# Designing a minibinder for a Borrarchaeum GTPase domain

A tryptophan on one of the target's helices marks this site, with aromatic and aliphatic side chains on the strands nearby and several lysines around them. The target is a GTPase domain-containing protein from Candidatus Borrarchaeum sp., and the sequence may cover only one domain. Every structure and every effect on binding described here is a computer prediction, not a measurement.

Target sequence: MGITQLSKTKVTSKQEKVLKFLLMGPAGAGKSTFGSCLECVIEETQLNSSGIYMPTPGVAFYKVPLNNGKCYVNWELGGQQRYQPLWKLWWKGATGAFLIIDSSNEEALAVAKNIHQLIIGELRLPYVVCINKQDLPNTLSPEMIASHLEINDSTIIFPTSAATGANVKEAFLELVQRTEREA

Starting binder, 68 residues: DYEELKERLDELEEFLEKKGEEDEESKILLIFVRSLKEKFEEHKDNESVIEIIKFVARNLEEIIEDNF

Computed backbone of the complex, before any changes:
């Protein structure tokens, strides 16, 4: 009896802790590629994200386990306007967020600014900003984008390329660190 | 396990079916749960996918409890 009870308790208490991040940003910013890159750079736990995409609510999921007994499920929120009324539902239980911005698309900066304002005013979770698509020619600089969004000095900004993997792991680990400090 | 998750998804669907004619959010959540059930059956042999579905279903139960 005691050994069986202890084994059950140990298995339950050692079970992986699952945490929730949000992957936010305008449509076309590279969120799906970013999410897939997260799975490849740290662990290969999900190789086919098309099997988890829910087209009607416009969400996708990317699982990133860490060696410390924690696992992060990244919820990609659809950037199209018809999905925005649902975002508050999907925020429930989230511990941190990415804001992914297309450095090659100046027209999407207004949408990115609106999402940033929602993050700082309503979501109020630790977040990092990823200035994505830095591998493309003729992109806007991170400084220009930060100025447009009125991002202050305390906001963590990464120039990223989901296509090449540049700085994606670094951005993820920074968000993890920030959520652990504020826990 | 599989049977527990199947029961949870069935219960979520049943609850939302009763609520779905009352507001637009419930209709969208119902479609979402039906999509989760479809992915569950399609990927029931993939432990990593099933773990994601478990987490999403639990999170959805929390969303429903807070809003209904």
């Amino acid at each position: 009896m005691g050994i069986t009870q202890l084994s059950k308790t140990k298995v339950t208490s050692k079970q992986e802790k699952v945490l929730k991040f949000l992957l936010m940003g305008p449509a076309g910013a590279g969120k799906s590629t970013f999410g897939s890159c997260l799975e490849c750079v740290i662990e290969e736990t999900q190789l086919n994200s098309s099997g988890i995409y829910m087209p009607t609510p416009g969400v996708a999921f990317y699982k990133v386990p860490l060696n410390n007994g924690k696992c992060y499920v990244n919820w990609e929120l659809g950037g199209q306007q018809r999905y925005q009324p649902l975002w508050k539902l999907w925020w429930k239980g989230a511990t941190g967020a990415f804001l992914i911005i297309d450095s090659s698309n100046e027209e999407a900066l207004a949408v990115a600014k609106n999402i940033h304002q929602l993050i700082i005013g309503e979501l109020r979770l630790p977040y990092v900003v990823c200035i994505n698509k830095q591998d493309l020619p003729n992109t806007l600089s991170p400084e220009m984008i930060a100025s447009h969004l009125e991002i202050n000095d305390s906001t963590i900004i990464f120039p990223t390329s989901a296509a090449t993997g540049a700085n994606v792991k670094e951005a993820f680990l920074e968000l993890v660190q920030r959520t652990e400090r504020e826990a | 396990d599989y049977e527990e998750l199947k029961e949870r998804l069935d219960e979520l669907e049943e609850f939302l079916e009763k609520k779905g004619e009352e507001d637009e959010e419930s209709k969208i959540l119902l479609i979402f749960v039906r999509s989760l059930k479809e992915k569950f059956e399609e990927h029931k042999d993939n432990e990593s996918v099933i773990e994601i579905i478990k987490f999403v279903a639990r999170n959805l139960e929390e969303i429903i409890e807070d809003n209904f």

Helices 2 and 3 of the binder form the starting interface. Mutations always refer to the binder and are made in the working design, the best one so far, beginning with this sequence.

## Glu11→Arg/His43→Asp/Phe55→His/Val56→Ala

Q: What follows when these mutations alter neighboring residues on helix 3?

A: The design is expected to be a weaker binder. His55 keeps the phenylalanine's contacts with target Val18, Lys20 and Val73 and adds a hydrogen bond to Trp75. Ala56, however, only grazes target Phe61 and Trp75, against which valine packed. That lost packing may be the cost, since positions 11 and 43 make no lasting contact before or after.

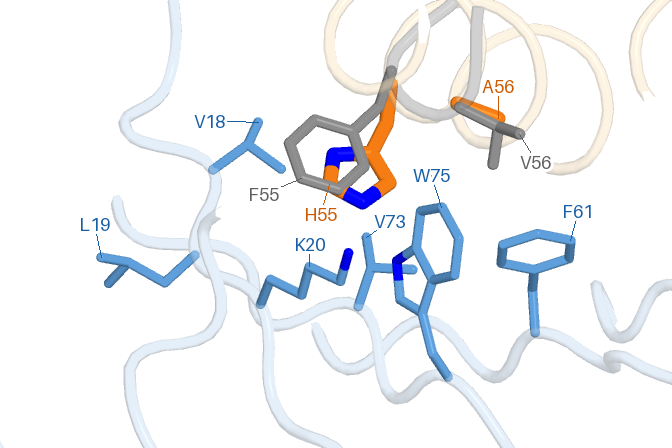
Phe55→His/Val56→Ala near target Lys20, Phe61 and Trp75, with old side chains gray, new ones orange and target residues blue. These views use one predicted model apiece and draw its polar contacts as dashes; the text counts only contacts that most of the models share.

## Phe32→Met/Ser35→Met/His43→Tyr/Ile52→Asp

Q: How do methionines on helix 2 and an acid on helix 3 fare?

A: They are predicted to destabilize the complex greatly, and no reliable pose emerges. Binder Phe32 had packed against target Met54, Pro57, Phe61 and Trp90, and binder Ile52 against target Ile52, Phe61 and Lys63. Losing the ring and placing a charge on a largely nonpolar surface could both contribute.

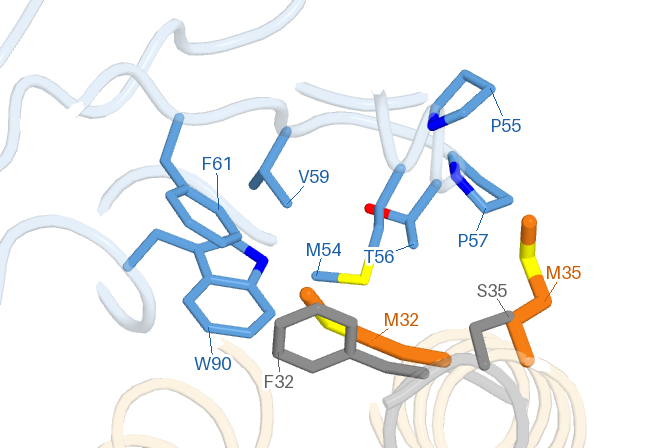
Phe32→Met/Ser35→Met beside target Met54, Pro57, Phe61 and Trp90.

## Glu25→Asp/Phe32→Tyr/Leu36→Phe/Phe55→Leu

Q: What comes of swaps between chemically related residues?

A: A much weaker binder is expected, with no dependable placement on the target. Tyr32 adds a hydroxyl where the ring met nonpolar groups, Phe36 adds bulk where leucine met target Met54, and Leu55 removes the ring beside target Val18 and Val73. Any of these could spoil the fit.

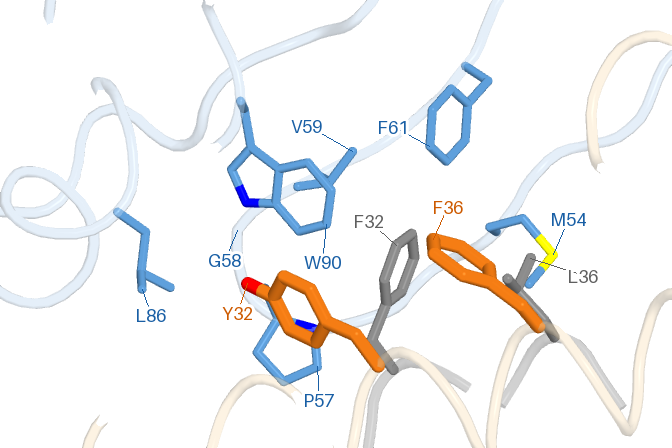
Phe32→Tyr/Leu36→Phe with target Met54, Pro57, Phe61 and Trp90.

## Phe32→Ile/Ser35→Phe/Glu51→Ala/Ile63→Val

Q: What happens when helix 2 carries its phenylalanine one turn further along?

A: This set is predicted to destabilize the complex severely, leaving the pose unresolved. A ring at 35, where serine only brushed target Met54, evidently does not rescue the design. The mutations also remove Glu51's salt bridge to target Lys63 and shorten the side chain that lay on target Leu89 and Lys92.

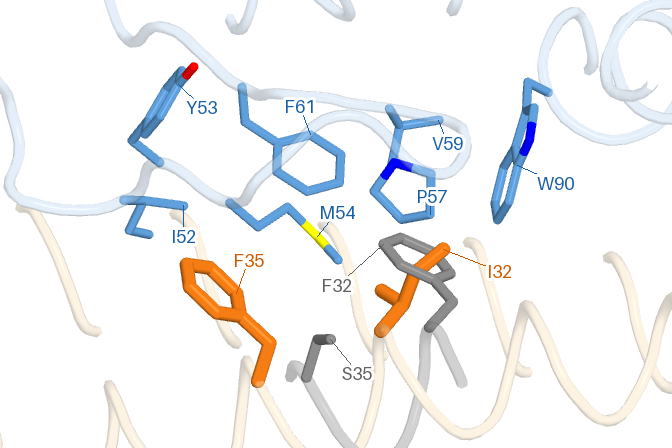
Phe32→Ile/Ser35→Phe near target Met54, Pro57 and Trp90.

## Ile28→Met/Phe32→Leu/Leu36→Thr/Phe55→Arg

Q: What is the effect of exchanging these hydrophobic side chains?

A: The design is expected to bind far more weakly, and its position cannot be modelled with confidence. All the replaced residues packed on the target, including Ile28 on target Leu86. Thr36 offers less nonpolar surface, and Arg55 would bring positive charge near target Lys20, but their separate effects are unknown.

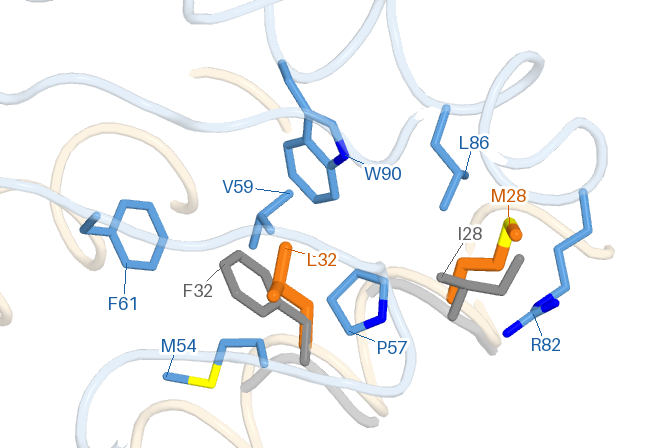
Phe32→Leu/Ile28→Met laid onto the earlier design's pose, with target Met54, Leu86 and Trp90.

## Ile28→Lys/Ser48→Ala

Q: How does the binder respond to a new charge and one less hydroxyl?

A: The pair is predicted to destabilize the complex. Lys28 still lies against target Leu86, though a charged side chain probably suits that neighbor less well than isoleucine. Ser48 only skimmed target Lys63, whereas Ala48 packs against target Asn48, a gain that does not carry the pair.

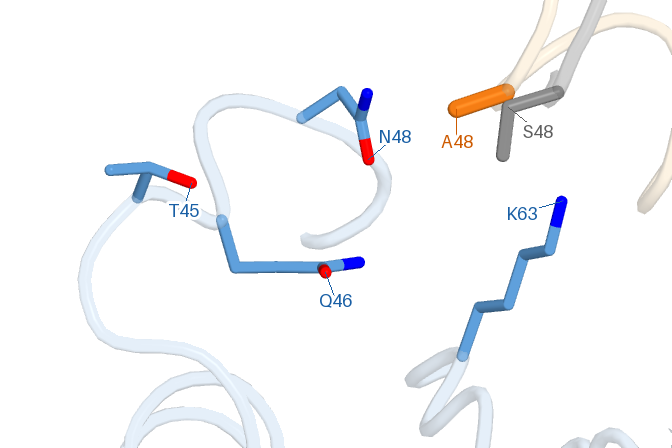
Ser48→Ala with target Asn48 and Lys63.

## Ser35→Gln/Ser48→Asp/Arg58→Asn/Glu61→Gly

Q: What do these exchanges of polar residues do?

A: The result is expected to be a stronger binder, and it becomes the working design. Where the serines made only glancing contact, Gln35 packs on target Met54 and Thr56 and hydrogen-bonds to the Thr56 backbone, and Asp48 forms a salt bridge with target Lys63. Unlike the unengaged arginine, Asn58 packs on target Lys10 and Val11 and bonds to the Val11 backbone. Gly61 just brushes target Leu6.

Helix 1 now joins in, with binder Glu4 hydrogen-bonding to target Thr12. Recruiting the target's N-terminal loop may explain part of the gain, but no mutation can be credited alone.

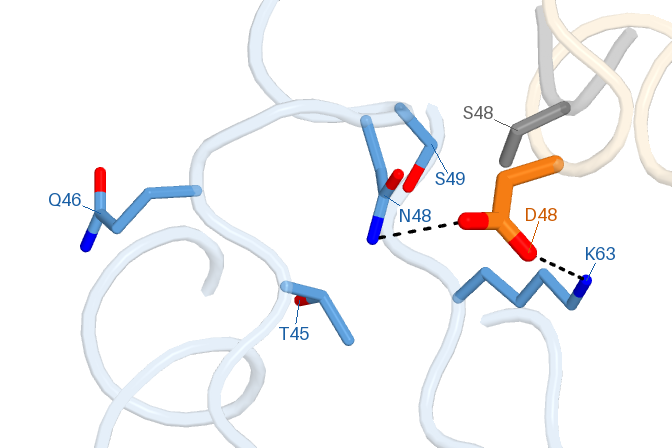
Ser48→Asp with target Asn48, Ser49 and Lys63.

## Leu12→Lys/Glu51→Leu

Q: What if helix 1 gives up a leucine and helix 3 gains one?

A: Predicted stability is essentially unchanged, and the working design stays. Glu51 had been hydrogen-bonding to target Ser13 and the Lys14 backbone; in a shifted pose, Leu51 packs on target Val18 and Lys63. Lys12 loses the leucine's contact with target Leu6, and binder Glu4 lets go of the loop. The new packing may offset these losses.

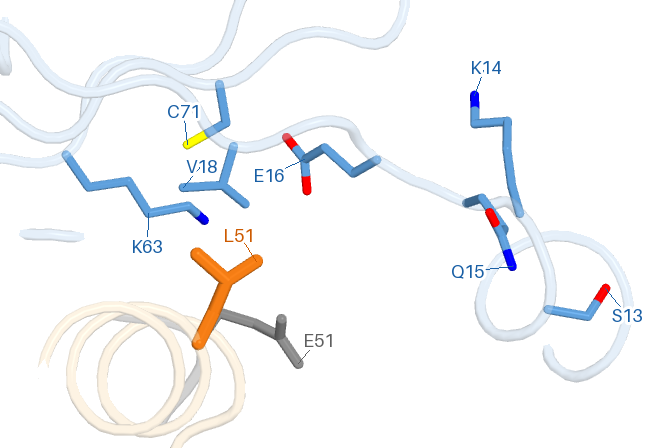
Glu51→Leu among target Ser13, Lys14, Val18 and Lys63.

## Glu4→Arg/Lys39→Met

Q: What results from reversing one charge and removing another?

A: These mutations are predicted to destabilize the complex sharply, with no trustworthy pose. Arginine cannot accept hydrogen bonds as Glu4 can at target Thr12, and it adds positive charge near a lysine-rich loop. Methionine looks compatible with target Met54, which Lys39 touched, but it is not tested separately.

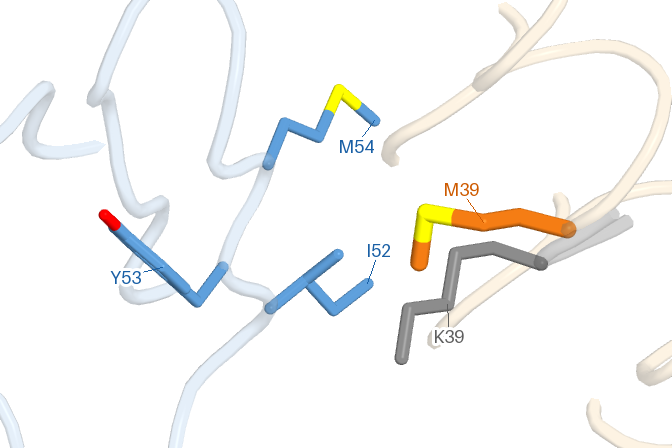
Lys39→Met beside target Ile52, Tyr53 and Met54.

## Ile31→Thr/Phe32→Tyr/Glu65→Asp/Asp66→Glu

Q: How do added hydroxyls and swapped acids affect the design?

A: It is expected to be a much weaker binder. Tyr32 retains most of the phenylalanine's neighbors but loses target Phe61, which may matter more than the gains elsewhere. Thr31 still meets target Thr56, Glu66 keeps the salt bridge to target Lys92, and Asp65 adds hydrogen bonds to target Leu6 and Ser7.

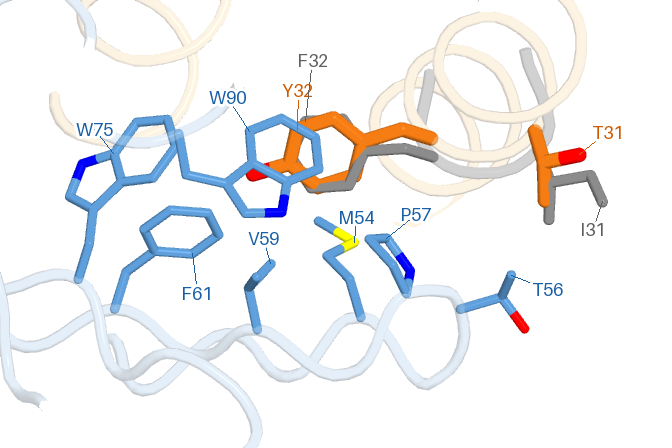
Phe32→Tyr/Ile31→Thr with target Thr56, Phe61 and Trp90.

## Ile28→Met/Glu51→Tyr/Asn59→Asp/Ile64→Gly

Q: What happens with an aromatic residue, an acid and a glycine introduced on helix 3?

A: A large destabilization is predicted. Tyr51 leaves target Ser13 and Lys14 for Glu16, Val18, Lys63 and Cys71, while Met28 stays on target Leu86. Asp59 forms a salt bridge with target Lys20 but loses the asparagine's bond to the Lys92 backbone, for which it has no side-chain donor. Gly64 gives up target Leu6 and may loosen the helix.

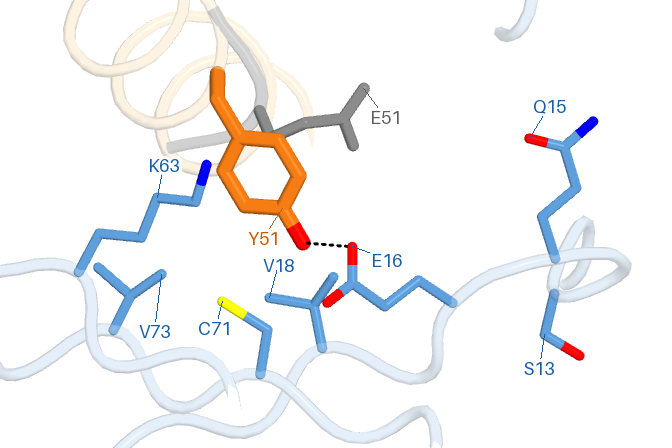
Glu51→Tyr near target Glu16, Val18, Lys63 and Cys71.

## Phe32→Arg/Ile63→Val

Q: What is the outcome with a basic residue at 32 and a shorter one at 63?

A: Far weaker binding is expected, and the model settles on no credible pose. Arginine would put a charge among the nonpolar target residues around Phe32. Valine may also fall short of target Leu89 and Trp90, which Ile63 reaches.

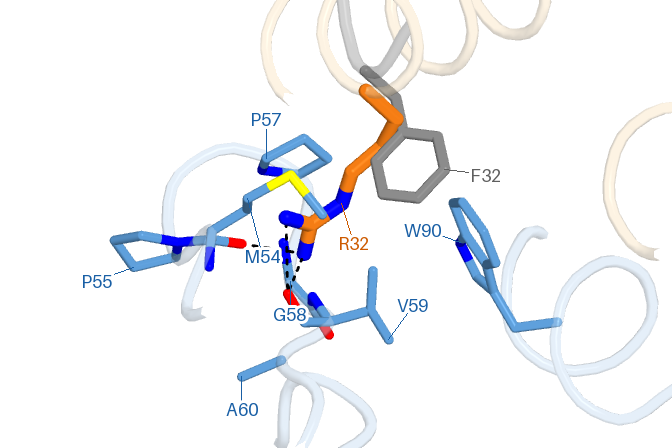
Phe32→Arg with target Met54, Pro57, Val59 and Trp90.

## Glu11→Arg/Glu14→Gly/Glu47→Gln/Glu62→Ala

Q: What does replacing these glutamates do?

A: It is predicted to destabilize the complex. Positions 11 and 14 lose their hold on target Ile3, Leu6 and Ser7. Gln47 and Ala62 give up salt bridges to target Lys14 and Lys10, respectively. The acids appear to help secure this basic loop.

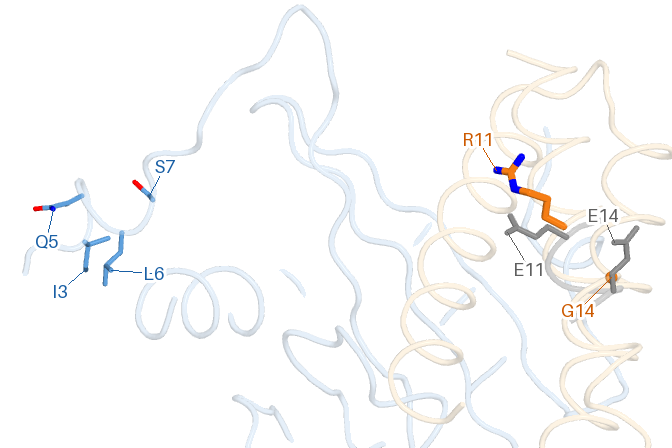
Glu11→Arg/Glu14→Gly near target Ile3, Leu6 and Ser7.

## Arg8→Glu/Ile52→Lys/Gly61→Phe/Ile63→Lys

Q: How does a design with lysines in place of isoleucines perform?

A: It is expected to be a far weaker binder, with no convincing pose. The replaced isoleucines packed on nonpolar groups and on target Lys63 and Lys92, so lysines could both disrupt packing and be repelled. Arg8's bond to the target Ser7 backbone is also at stake, and a ring at 61 might crowd target Leu6.

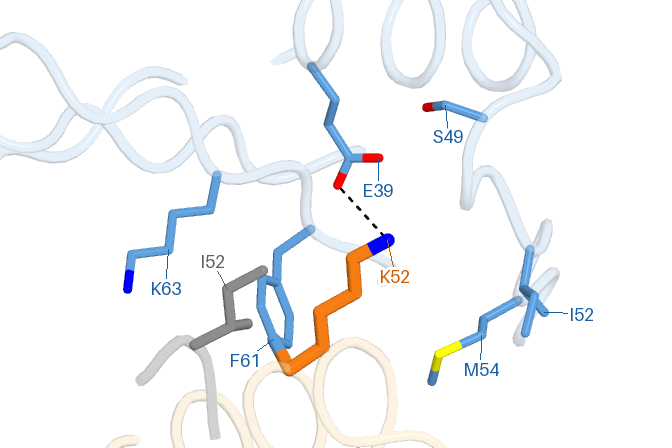
Ile52→Lys with target Ile52, Phe61 and Lys63.

## Glu4→Ile/Phe32→Leu/Asp48→Glu/Glu51→His

Q: What comes of these substitutions across all three helices?

A: Together they are predicted to destabilize the complex. Leu32 keeps target Met54, Pro57 and Trp90 but misses Val59 and Phe61, and Ile4 cannot hydrogen-bond to target Thr12. Glu48 preserves the salt bridge to target Lys63, and His51 turns from the loop toward that lysine. Thinner packing and lost loop bonds are plausible causes.

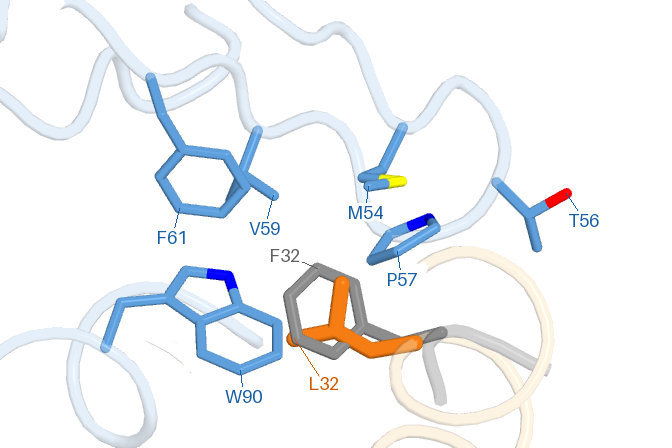
Phe32→Leu among target Met54, Val59, Phe61 and Trp90.

## Ile63→Gln/Ile64→Val

Q: What follows from changing adjacent isoleucines on helix 3?

A: A weaker binder is expected. Gln63 gains a hydrogen bond to the target Leu89 backbone but loses the isoleucine's contact with Trp90, while Val64 stays on target Leu6. Binder Asp66 also loses packing on target Lys92. The new bond seems a poor trade for nonpolar contact.

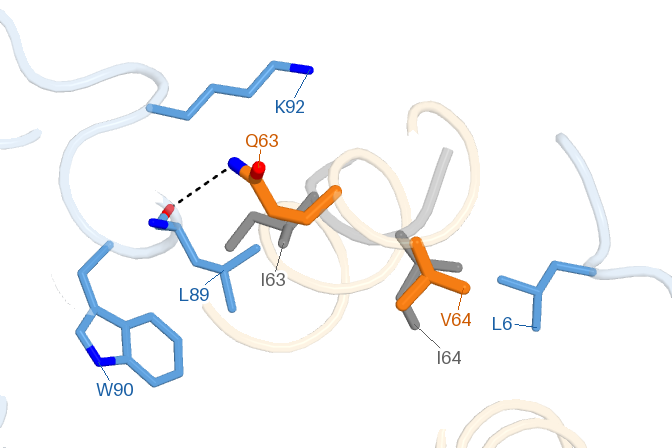
Ile63→Gln/Ile64→Val with target Leu6, Leu89, Trp90 and Lys92.

## Ile52→Val/Phe55→His

Q: What is the effect of slightly smaller side chains at 52 and 55?

A: The pair is predicted to stabilize the complex and enters the working design. Val52 keeps the isoleucine's contacts with target Ile52, Phe61 and Lys63. His55 preserves the ring's packing and adds a hydrogen bond to target Trp75, which binder Phe32 now also reaches. His55 made that bond in the earlier design containing Ala56, which suggests that the loss there came from its companions, although the backgrounds differ.

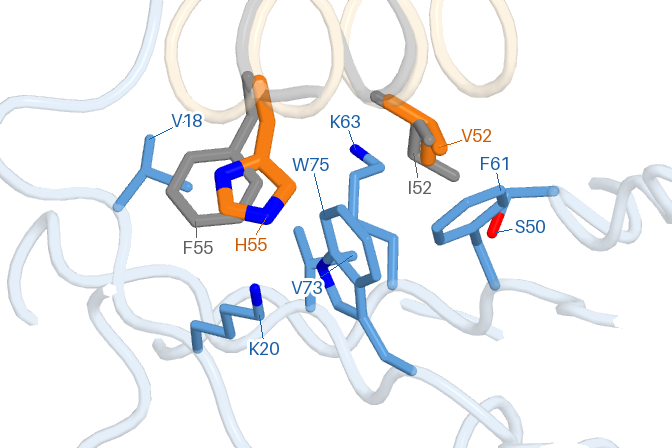
Phe55→His/Ile52→Val with target Val18, Phe61, Lys63 and Trp75.

## What this target wants from a binder

The best design carries Ser35→Gln/Ser48→Asp/Ile52→Val/Phe55→His/Arg58→Asn/Glu61→Gly. It has a confidently modelled interface and is expected to be a much stronger binder than the start.

Final sequence: DYEELKERLDELEEFLEKKGEEDEESKILLIFVRQLKEKFEEHKDNEDVIEVIKHVANNLGEIIEDNF

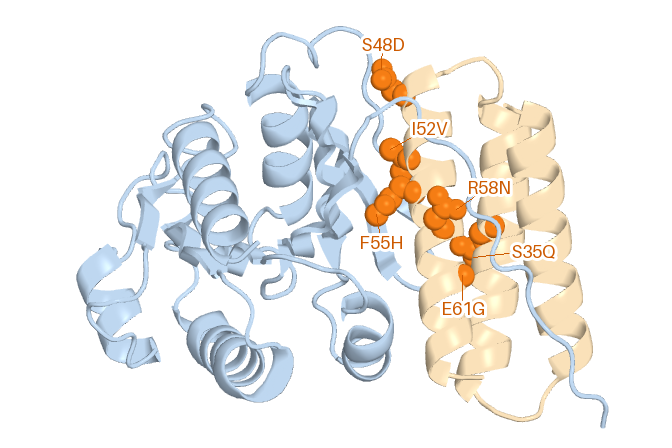
The final complex, with the target pale blue, the binder pale orange and side chains that differ from the start as orange spheres.

The predictions favor a nonpolar center built on binder Phe32, which spans target Met54, Pro57, Val59, Phe61, Trp75 and Trp90. Every design replacing it fares worse, though always with other mutations present. Around it they favor aliphatic side chains: Ile28 and Ile63 at the target helix bearing Trp90, Leu36 on target Met54, and Val52 and Val56 on target Phe61.

At the rim, they favor polar groups with matching partners: binder His55 for target Trp75, Gln35 for Thr56, and Asn58 and Asn59 for the backbones of Val11 and Lys92. Binder acids at 47, 48, 62 and 66 meet target Lys14, Lys63, Lys10 and Lys92, while Glu4, Arg8 and Glu11 hold the target's N-terminal loop. Position 51 appears more flexible.

The predictions argue against charges at 28, 32, 52 or 63, against trimming 56 or 63, and against stripping the acids that face the loop. A new hydrogen bond or salt bridge looks most useful when the existing packing survives alongside it.